# Tuning a minibinder against 1,2-epoxyphenylacetyl-CoA isomerase

The starting design is a helical minibinder of 66 residues with no reliably predicted position on its target, the 1,2-epoxyphenylacetyl-CoA isomerase of Pseudomonadota. All structures and binding outcomes here come from computation rather than measurement.

Target sequence: MTAPQTAPQIKHYPQLETERQGNVLIVRLDNEAARNSLTREIRYSLREVTREVQDDYSIRAIYLTGKGPTFCAGGDLRMLTESKAPMERHRRFRHAASFMPQLMTLDRPVVCGVRGVAIGGGMGLALMADTIVAGNSAQFMAGFFRLGVVPDCLTLFTLPRLIGLAKARAFFYANTTWDTQEALANGIVSQVVDDEDVDAVGIALAHKYAEGPAEVMGLAKTVMLKSFESSLTEMMDYEDYAQVLAQSGPEFEEGLSALIDKRKPDYGAAARRAGFSDGMPKAKE

Starting binder sequence: SDEEALRRIDENIEKPDSARALFRYGQKMQAGMLSPEDARAAKRILRKYRKSKNPYIKLVVRLFLN

Predicted complex (target, then binder):
């Protein structure tokens, strides 16, 4: 038991719940009646959870899913009909979207499990995860242009990066629906399993990632997000400096020691001994 | 407190632990997780050391200061 406190309790937020399992935090959308549509409540709950994860280094990976047979049926119609003033609409939209950069840049691995539909903004939420495990029933759906809205929830950022610009344009313009085999073939999901196995497989994958060096993995994720907008020379500099910083840390020390000793590294324990459990270096006496 | 942590980072800027801590503050700032006061304080530190030759600090400045 490497995590502080081993009380795997369900914690409730508006239309969202979390469950701690050792080094993994399970995050479940909890608004089945509305097919887990991205209400203001779910958006704010995601924002609060990502803030809590940012400050809790005992959480080393996340599993994100939806309760019930549907992952997320898209945006909340009530939010679409609320504002008439353009500047007020921009402010409200930006505030409700504030969880998105937090989740996209979160320095822990995020595994998403998808059953049923991931529609529009719901697909966007799934694509914010690092990997997707999909059930056989999963459908990934555009549909923004049926409503006359711009694709959102970062799909204009994520989808071209995942499938290339030409396929992304075709997907959006045609209001495409992909089943799980099409999603797998085009590279937006990493594996397909039976619907009943999605959570077990996704949680196991999150635990596998949680065994890794979370600080170094987070550094790599941050640099990797720069790759599409940076020159080769900039990326070489990022890589050089990131490596120097990583090799100064306790995770590298543990990895090297474990290699020399021919044992399995325990990166969580190494981080705790170094005083990184709250994200701050230990004060020296 | 965030104010005390940022002061410690500044006082110990040459140490890699301070660079790792500042990196985490850079992430919080980028994600909108800091108060306006703490975001300004973090940005002041990044600007103070923007020309540092310390490779740990160069990374953090390059990543989080536009």

Each mutant is made from the running best and compared with it, beginning with this design.

## 1. Phe23 to Glu and Leu59 to Ile

What happens when the binder's Phe23, in helix 2, becomes Glu and its Leu59, in helix 4, becomes Ile? The mutant ranks worse, and both edits are dropped. One swaps an aromatic ring for a negative charge, and the other moves a hydrophobic branch nearer the backbone. Neither design docks reliably, so contacts cannot show which matters.

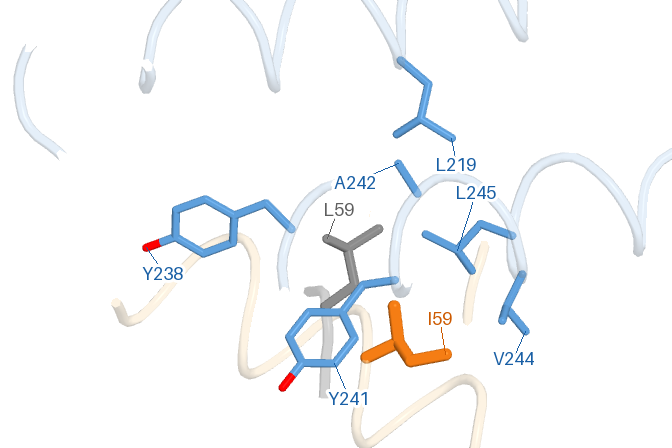
Leu59 to Ile, with the old side chain gray, the new one orange, and target residues including Tyr238, Tyr241 and Ala242 blue. In every panel, a dashed line is a polar contact in that particular model; only those that persist from model to model count as bonds in the text.

## 2. Met33 to Glu and Leu59 to Ile

How does Leu59 to Ile fare alongside Met33 to Glu, in a binder loop? Predicted affinity is lower, so the starting design stays. Ile suits helices less well than Leu and could be the weakness shared with mutant 1, but it is never tested alone, and there is no trustworthy interface to inspect.

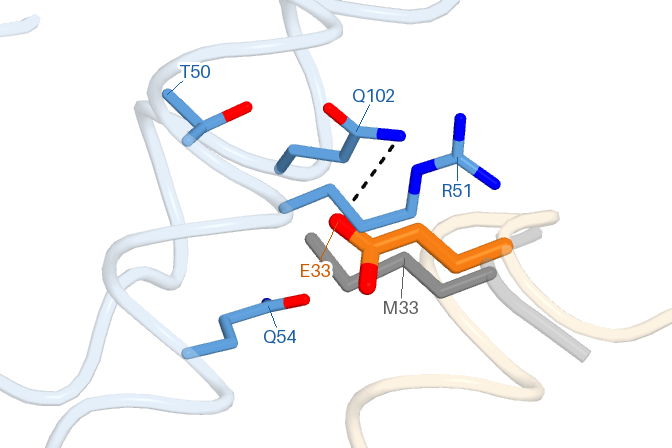
Met33 to Glu, with the target's Thr50, Arg51, Gln54 and Gln102.

## 3. Ala5 to Met

What does Ala5 to Met do in the binder's first helix? The ranking is about the same, and the edit is not kept. The longer hydrophobic side chain leaves the binder's placement unresolved.

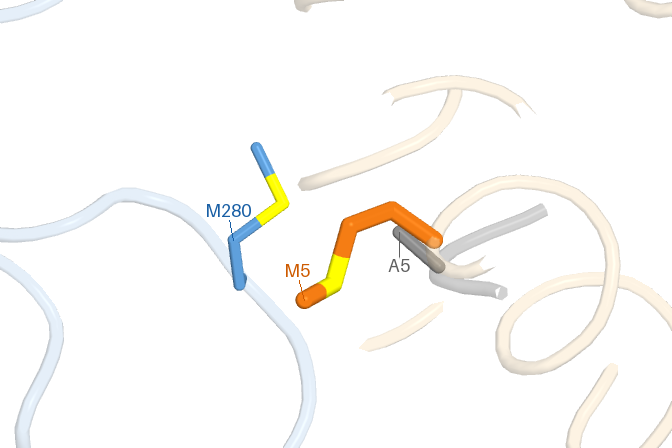
Ala5 to Met, with the target's Met280.

## 4. Arg24 to Lys

Does Arg24 to Lys, in helix 2, make a difference? Predicted binding hardly changes, so Arg stays. The edit preserves a positive charge on a long, flexible side chain, and the binder still has no settled site.

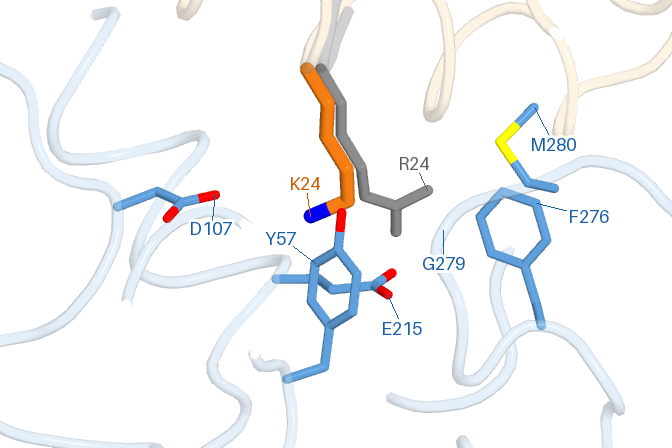
Arg24 to Lys, with target residues including Tyr57, Glu215 and Phe276.

## 5. Arg20 to Trp

What follows from Arg20 to Trp, also in helix 2? The mutant is predicted to bind far more tightly and becomes the running best. With Arg the binder had no dependable placement. Now Trp20 nestles against Glu215, Leu219 and Leu245 from the target's helices and Phe276 and Pro281 from a target loop.

Most of these neighbours are hydrophobic. A broad, rigid indole ring probably fills the space among them better than a flexible, charged side chain, anchoring the binder.

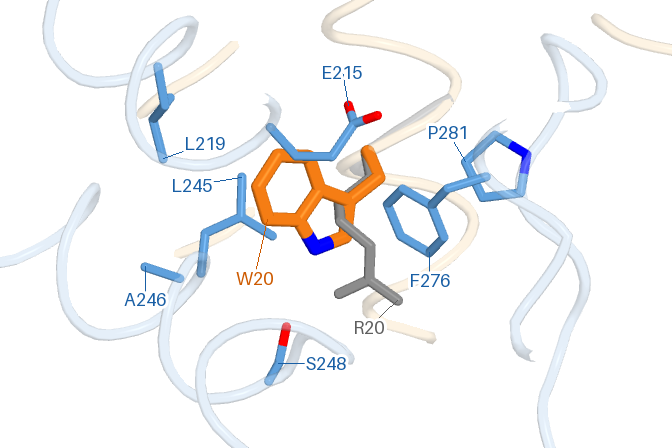
Arg20 to Trp, with target residues including Glu215, Leu219, Leu245, Phe276 and Pro281.

## 6. Ala5 to Gly and Ala19 to Gln

How does the binder take Ala5 to Gly in helix 1 together with Ala19 to Gln in helix 2? It ranks far worse, and neither edit is kept. Ala5 only grazed the target's Met280, as Ala19 did its Leu245, yet the mutant loses its defined placement. Gly may loosen a helix, or Gln may crowd the space beside the binder's Trp20; the pair cannot separate these ideas.

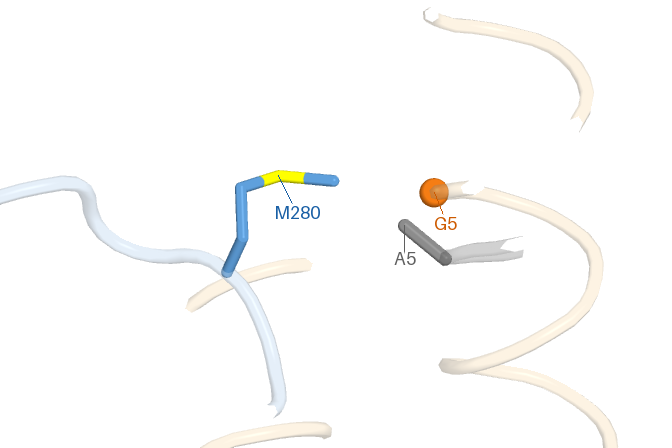
Ala5 to Gly, with the target's Met280.

## 7. Asp17 to Asn

What is the effect of Asp17 to Asn, early in helix 2? The edit is expected to help, and it joins the running best. Asp lay against the target's Lys282 and Ala283, hydrogen bonding to the Ala283 backbone. Asn bonds to the Lys282 backbone instead and rests against Phe276, Pro281 and Lys282.

Elsewhere, the binder's Asn12 and Lys15 now reach target Ala283, and its Trp20 reaches target Ala246. A neutral amide, able to both donate and accept hydrogen bonds, may suit this partly hydrophobic loop better than a carboxylate.

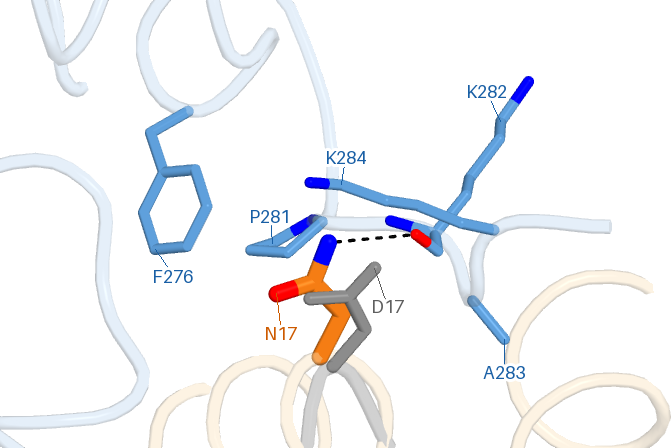
Asp17 to Asn, with target residues including Phe276, Pro281, Lys282 and Ala283.

## 8. Lys15 to Asp and Leu63 to Tyr

What comes of pairing Lys15 to Asp, in a binder loop, with Leu63 to Tyr in helix 4? Predicted affinity is higher, and both edits carry forward. Asp15 keeps the contact with target Ala283 and adds a hydrogen bond to the backbone of target Lys284.

Like Leu, Tyr63 sits against the target's Thr222, Lys226 and Tyr238 and bonds to Lys226 through its own backbone. It also gains a hydrogen bond to the Thr222 backbone, while the binder's Tyr56 loses touch with target Leu245. Either new bond, or both, could explain the gain.

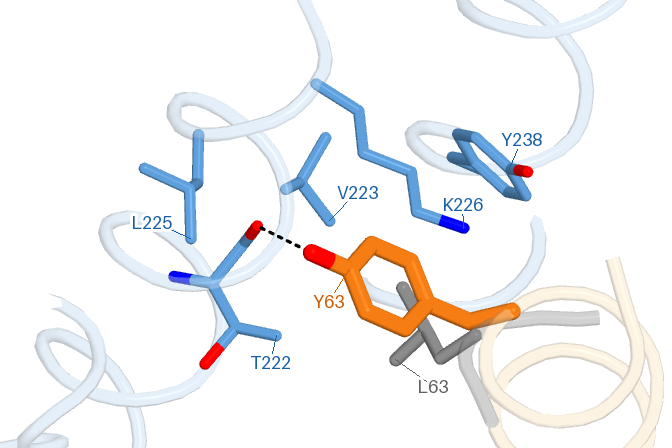
Leu63 to Tyr, with target residues including Thr222, Lys226 and Tyr238.

## 9. Tyr25 to Ile and Leu59 to Met

Where do Tyr25 to Ile in helix 2 and Leu59 to Met in helix 4 leave the design? It is a far poorer predicted binder, so the running best stands. Tyr25 leaned on the target's Met280, and Leu59 fitted among its Tyr238, Tyr241 and Ala242. The mutant cannot be placed with confidence. Both replacements are hydrophobic, which suggests that shape matters at one or both positions.

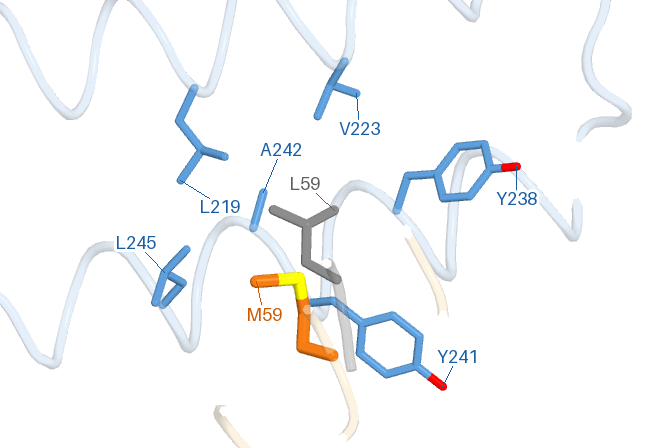
Leu59 to Met, with target residues including Tyr238, Tyr241 and Ala242.

## 10. Asn17 to Ile

What if the binder's Asn17 changes to Ile? The mutant is predicted to bind far more weakly, and Asn stays. Ile has no side-chain group to reproduce the hydrogen bond to the target's Lys282 backbone, and no convincing docked arrangement remains. Since Asp and Asn both bond to this loop, the position seems to need a small polar side chain.

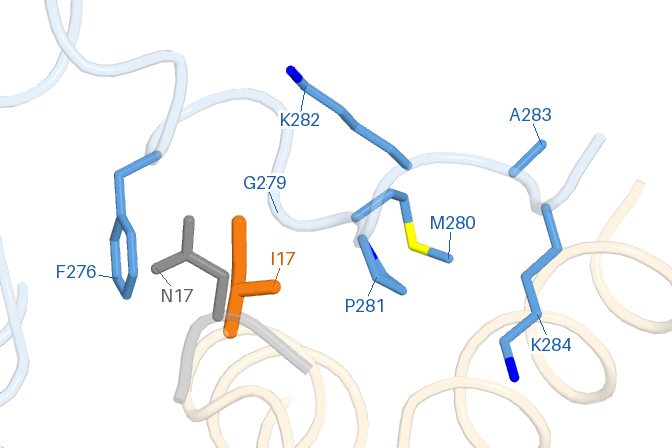
Asn17 to Ile, with target residues including Phe276, Pro281 and Lys282.

## 11. Phe23 to Tyr

Does Phe23 to Tyr, in helix 2, shift the ranking? It stays about level, and Phe is retained. Both rings lie against the target's Leu219 and Thr222, and Tyr adds hydrogen bonds to Asp107, Thr222 and the Gly218 backbone. These bonds may only repay the cost of taking the polar groups out of water.

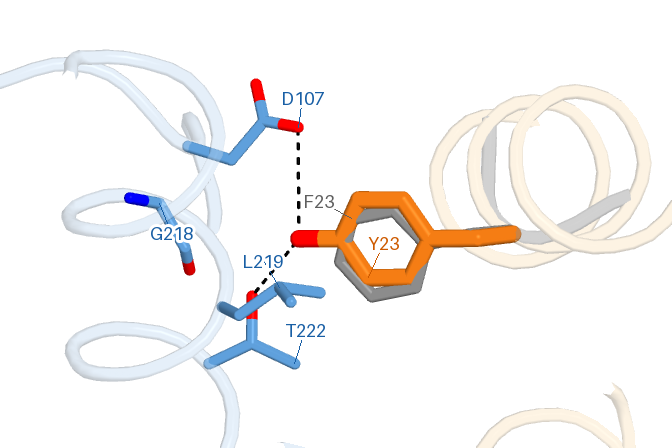
Phe23 to Tyr, with the target's Asp107, Gly218, Leu219 and Thr222.

## 12. Tyr63 to His

How does Tyr63 to His play out in helix 4? It is expected to hurt badly and is discarded. Tyr contacted the target's Thr222, Lys226 and Tyr238, whereas with His the whole binder's position becomes uncertain. Leu supported an interface without a side-chain hydrogen bond, so the likelier problem is that the smaller, more polar ring offers too little hydrophobic surface.

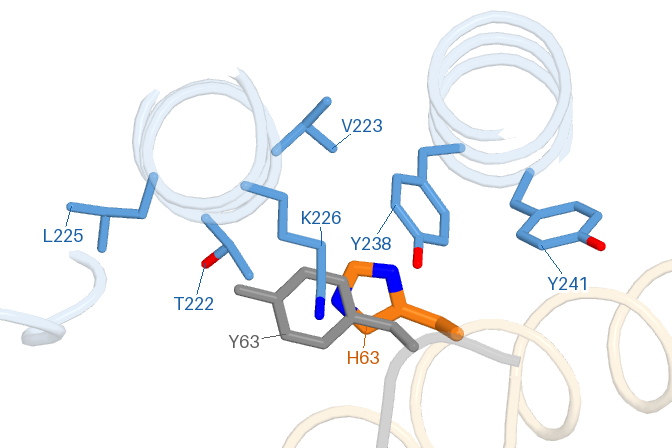
Tyr63 to His, with target residues including Thr222, Lys226 and Tyr238.

## 13. Gln27 to Arg and Tyr63 to Gln

What results from Gln27 to Arg in helix 2 combined with Tyr63 to Gln? Predicted affinity is far lower, and neither edit is adopted. Gln27 hydrogen bonded to the target's Thr222. Arg instead bonds to its Gln54 and Thr105, lies along Thr105, Leu106 and Asp107, and forms a salt bridge with Asp107.

Gln63 still holds target Lys226 and picks up Val223, but gives up Thr222 and Tyr238. The binder's Asn66 also loses its bond to Tyr238, although its Tyr56 and Phe64 gain contact with target Leu245 and Thr222, respectively. Lost hydrophobic packing at position 63 would agree with the His result, but Arg27 may contribute too.

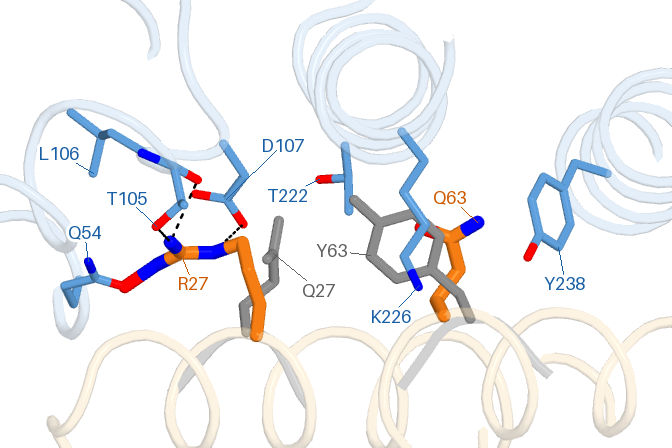
Tyr63 to Gln and Gln27 to Arg, with target residues including Gln54, Asp107, Thr222 and Lys226.

## 14. Ala21 to Gly and Tyr56 to Ala

What do Ala21 to Gly in helix 2 and Tyr56 to Ala in helix 4 do together? The mutant ranks far worse, leaving the running best unchanged. Ala21 pressed on the target's Met280, while Gly only brushes its Gly279. Tyr56 covered the target's Val244 and Ser248, while Ala meets Leu245 instead.

Contacts along the target loop also shift. The binder's Ala5, Ile9 and Arg24 settle against Met280, Pro281 and Gly279, respectively, but its Asn12 and Asp15 release Ala283, and Asp15 loses its bond to Lys284. Reduced packing or a more flexible helix could be responsible; neither edit is tested alone.

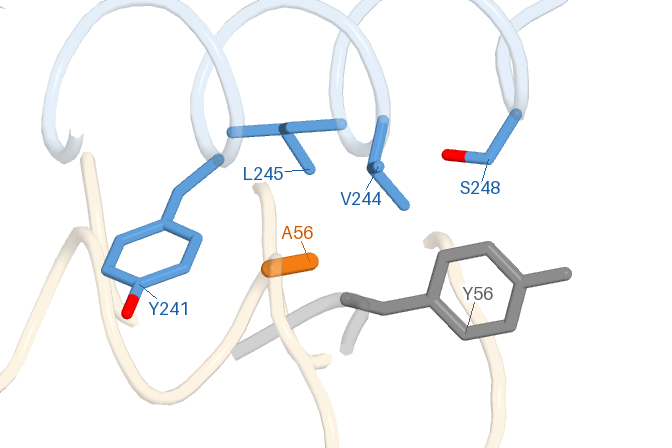
Tyr56 to Ala, with the target's Tyr241, Val244, Leu245 and Ser248.

## The overall best design

Mutant 8 is the overall best, carrying Lys15 to Asp, Asp17 to Asn, Arg20 to Trp and Leu63 to Tyr. It ranks far better than the start and has a confidently predicted interface.

Its sequence: SDEEALRRIDENIEDPNSAWALFRYGQKMQAGMLSPEDARAAKRILRKYRKSKNPYIKLVVRYFLN

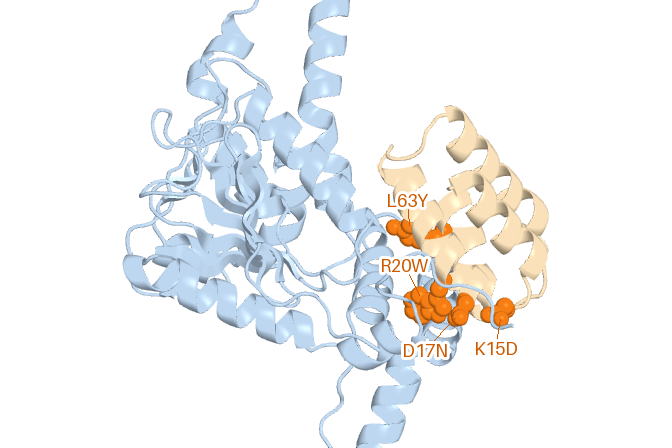
The whole final complex, with the target pale blue, the binder pale orange, and side chains that differ from the start as orange spheres.

## What this target wants from a binder

Above all, the predictions favor Trp at binder position 20, set among the target's Leu219, Leu245, Phe276 and Pro281. At position 17 they favor a small polar side chain that bonds to the target loop's backbone, with Asn ahead of Asp. Position 63 appears to need hydrophobic bulk against the target's Thr222, Lys226 and Tyr238. Tyr there ranks best, though its gain over Leu cannot be separated from that of Asp15.

Around these, the modelled interface uses the binder's Phe23, where Tyr does about as well, along with Ala21 and Tyr25 on target Met280, and Tyr56 and Leu59 along the target's helical surface from Tyr238 to Ser248. The binder's Arg24, Lys28 and Arg62 form salt bridges with the target's Glu215, Asp55 and Asp237, respectively.

The predictions argue against Ile at binder position 17 and His at 63. Less certainly, because the edits came in pairs, they discourage Gly in the helices, Gln at 19 or 63, and replacing Tyr25, Tyr56 or Leu59. They favor well-fitted packing supported by hydrogen bonds to the target's backbone, and extra polar contacts alone do not ensure higher predicted affinity.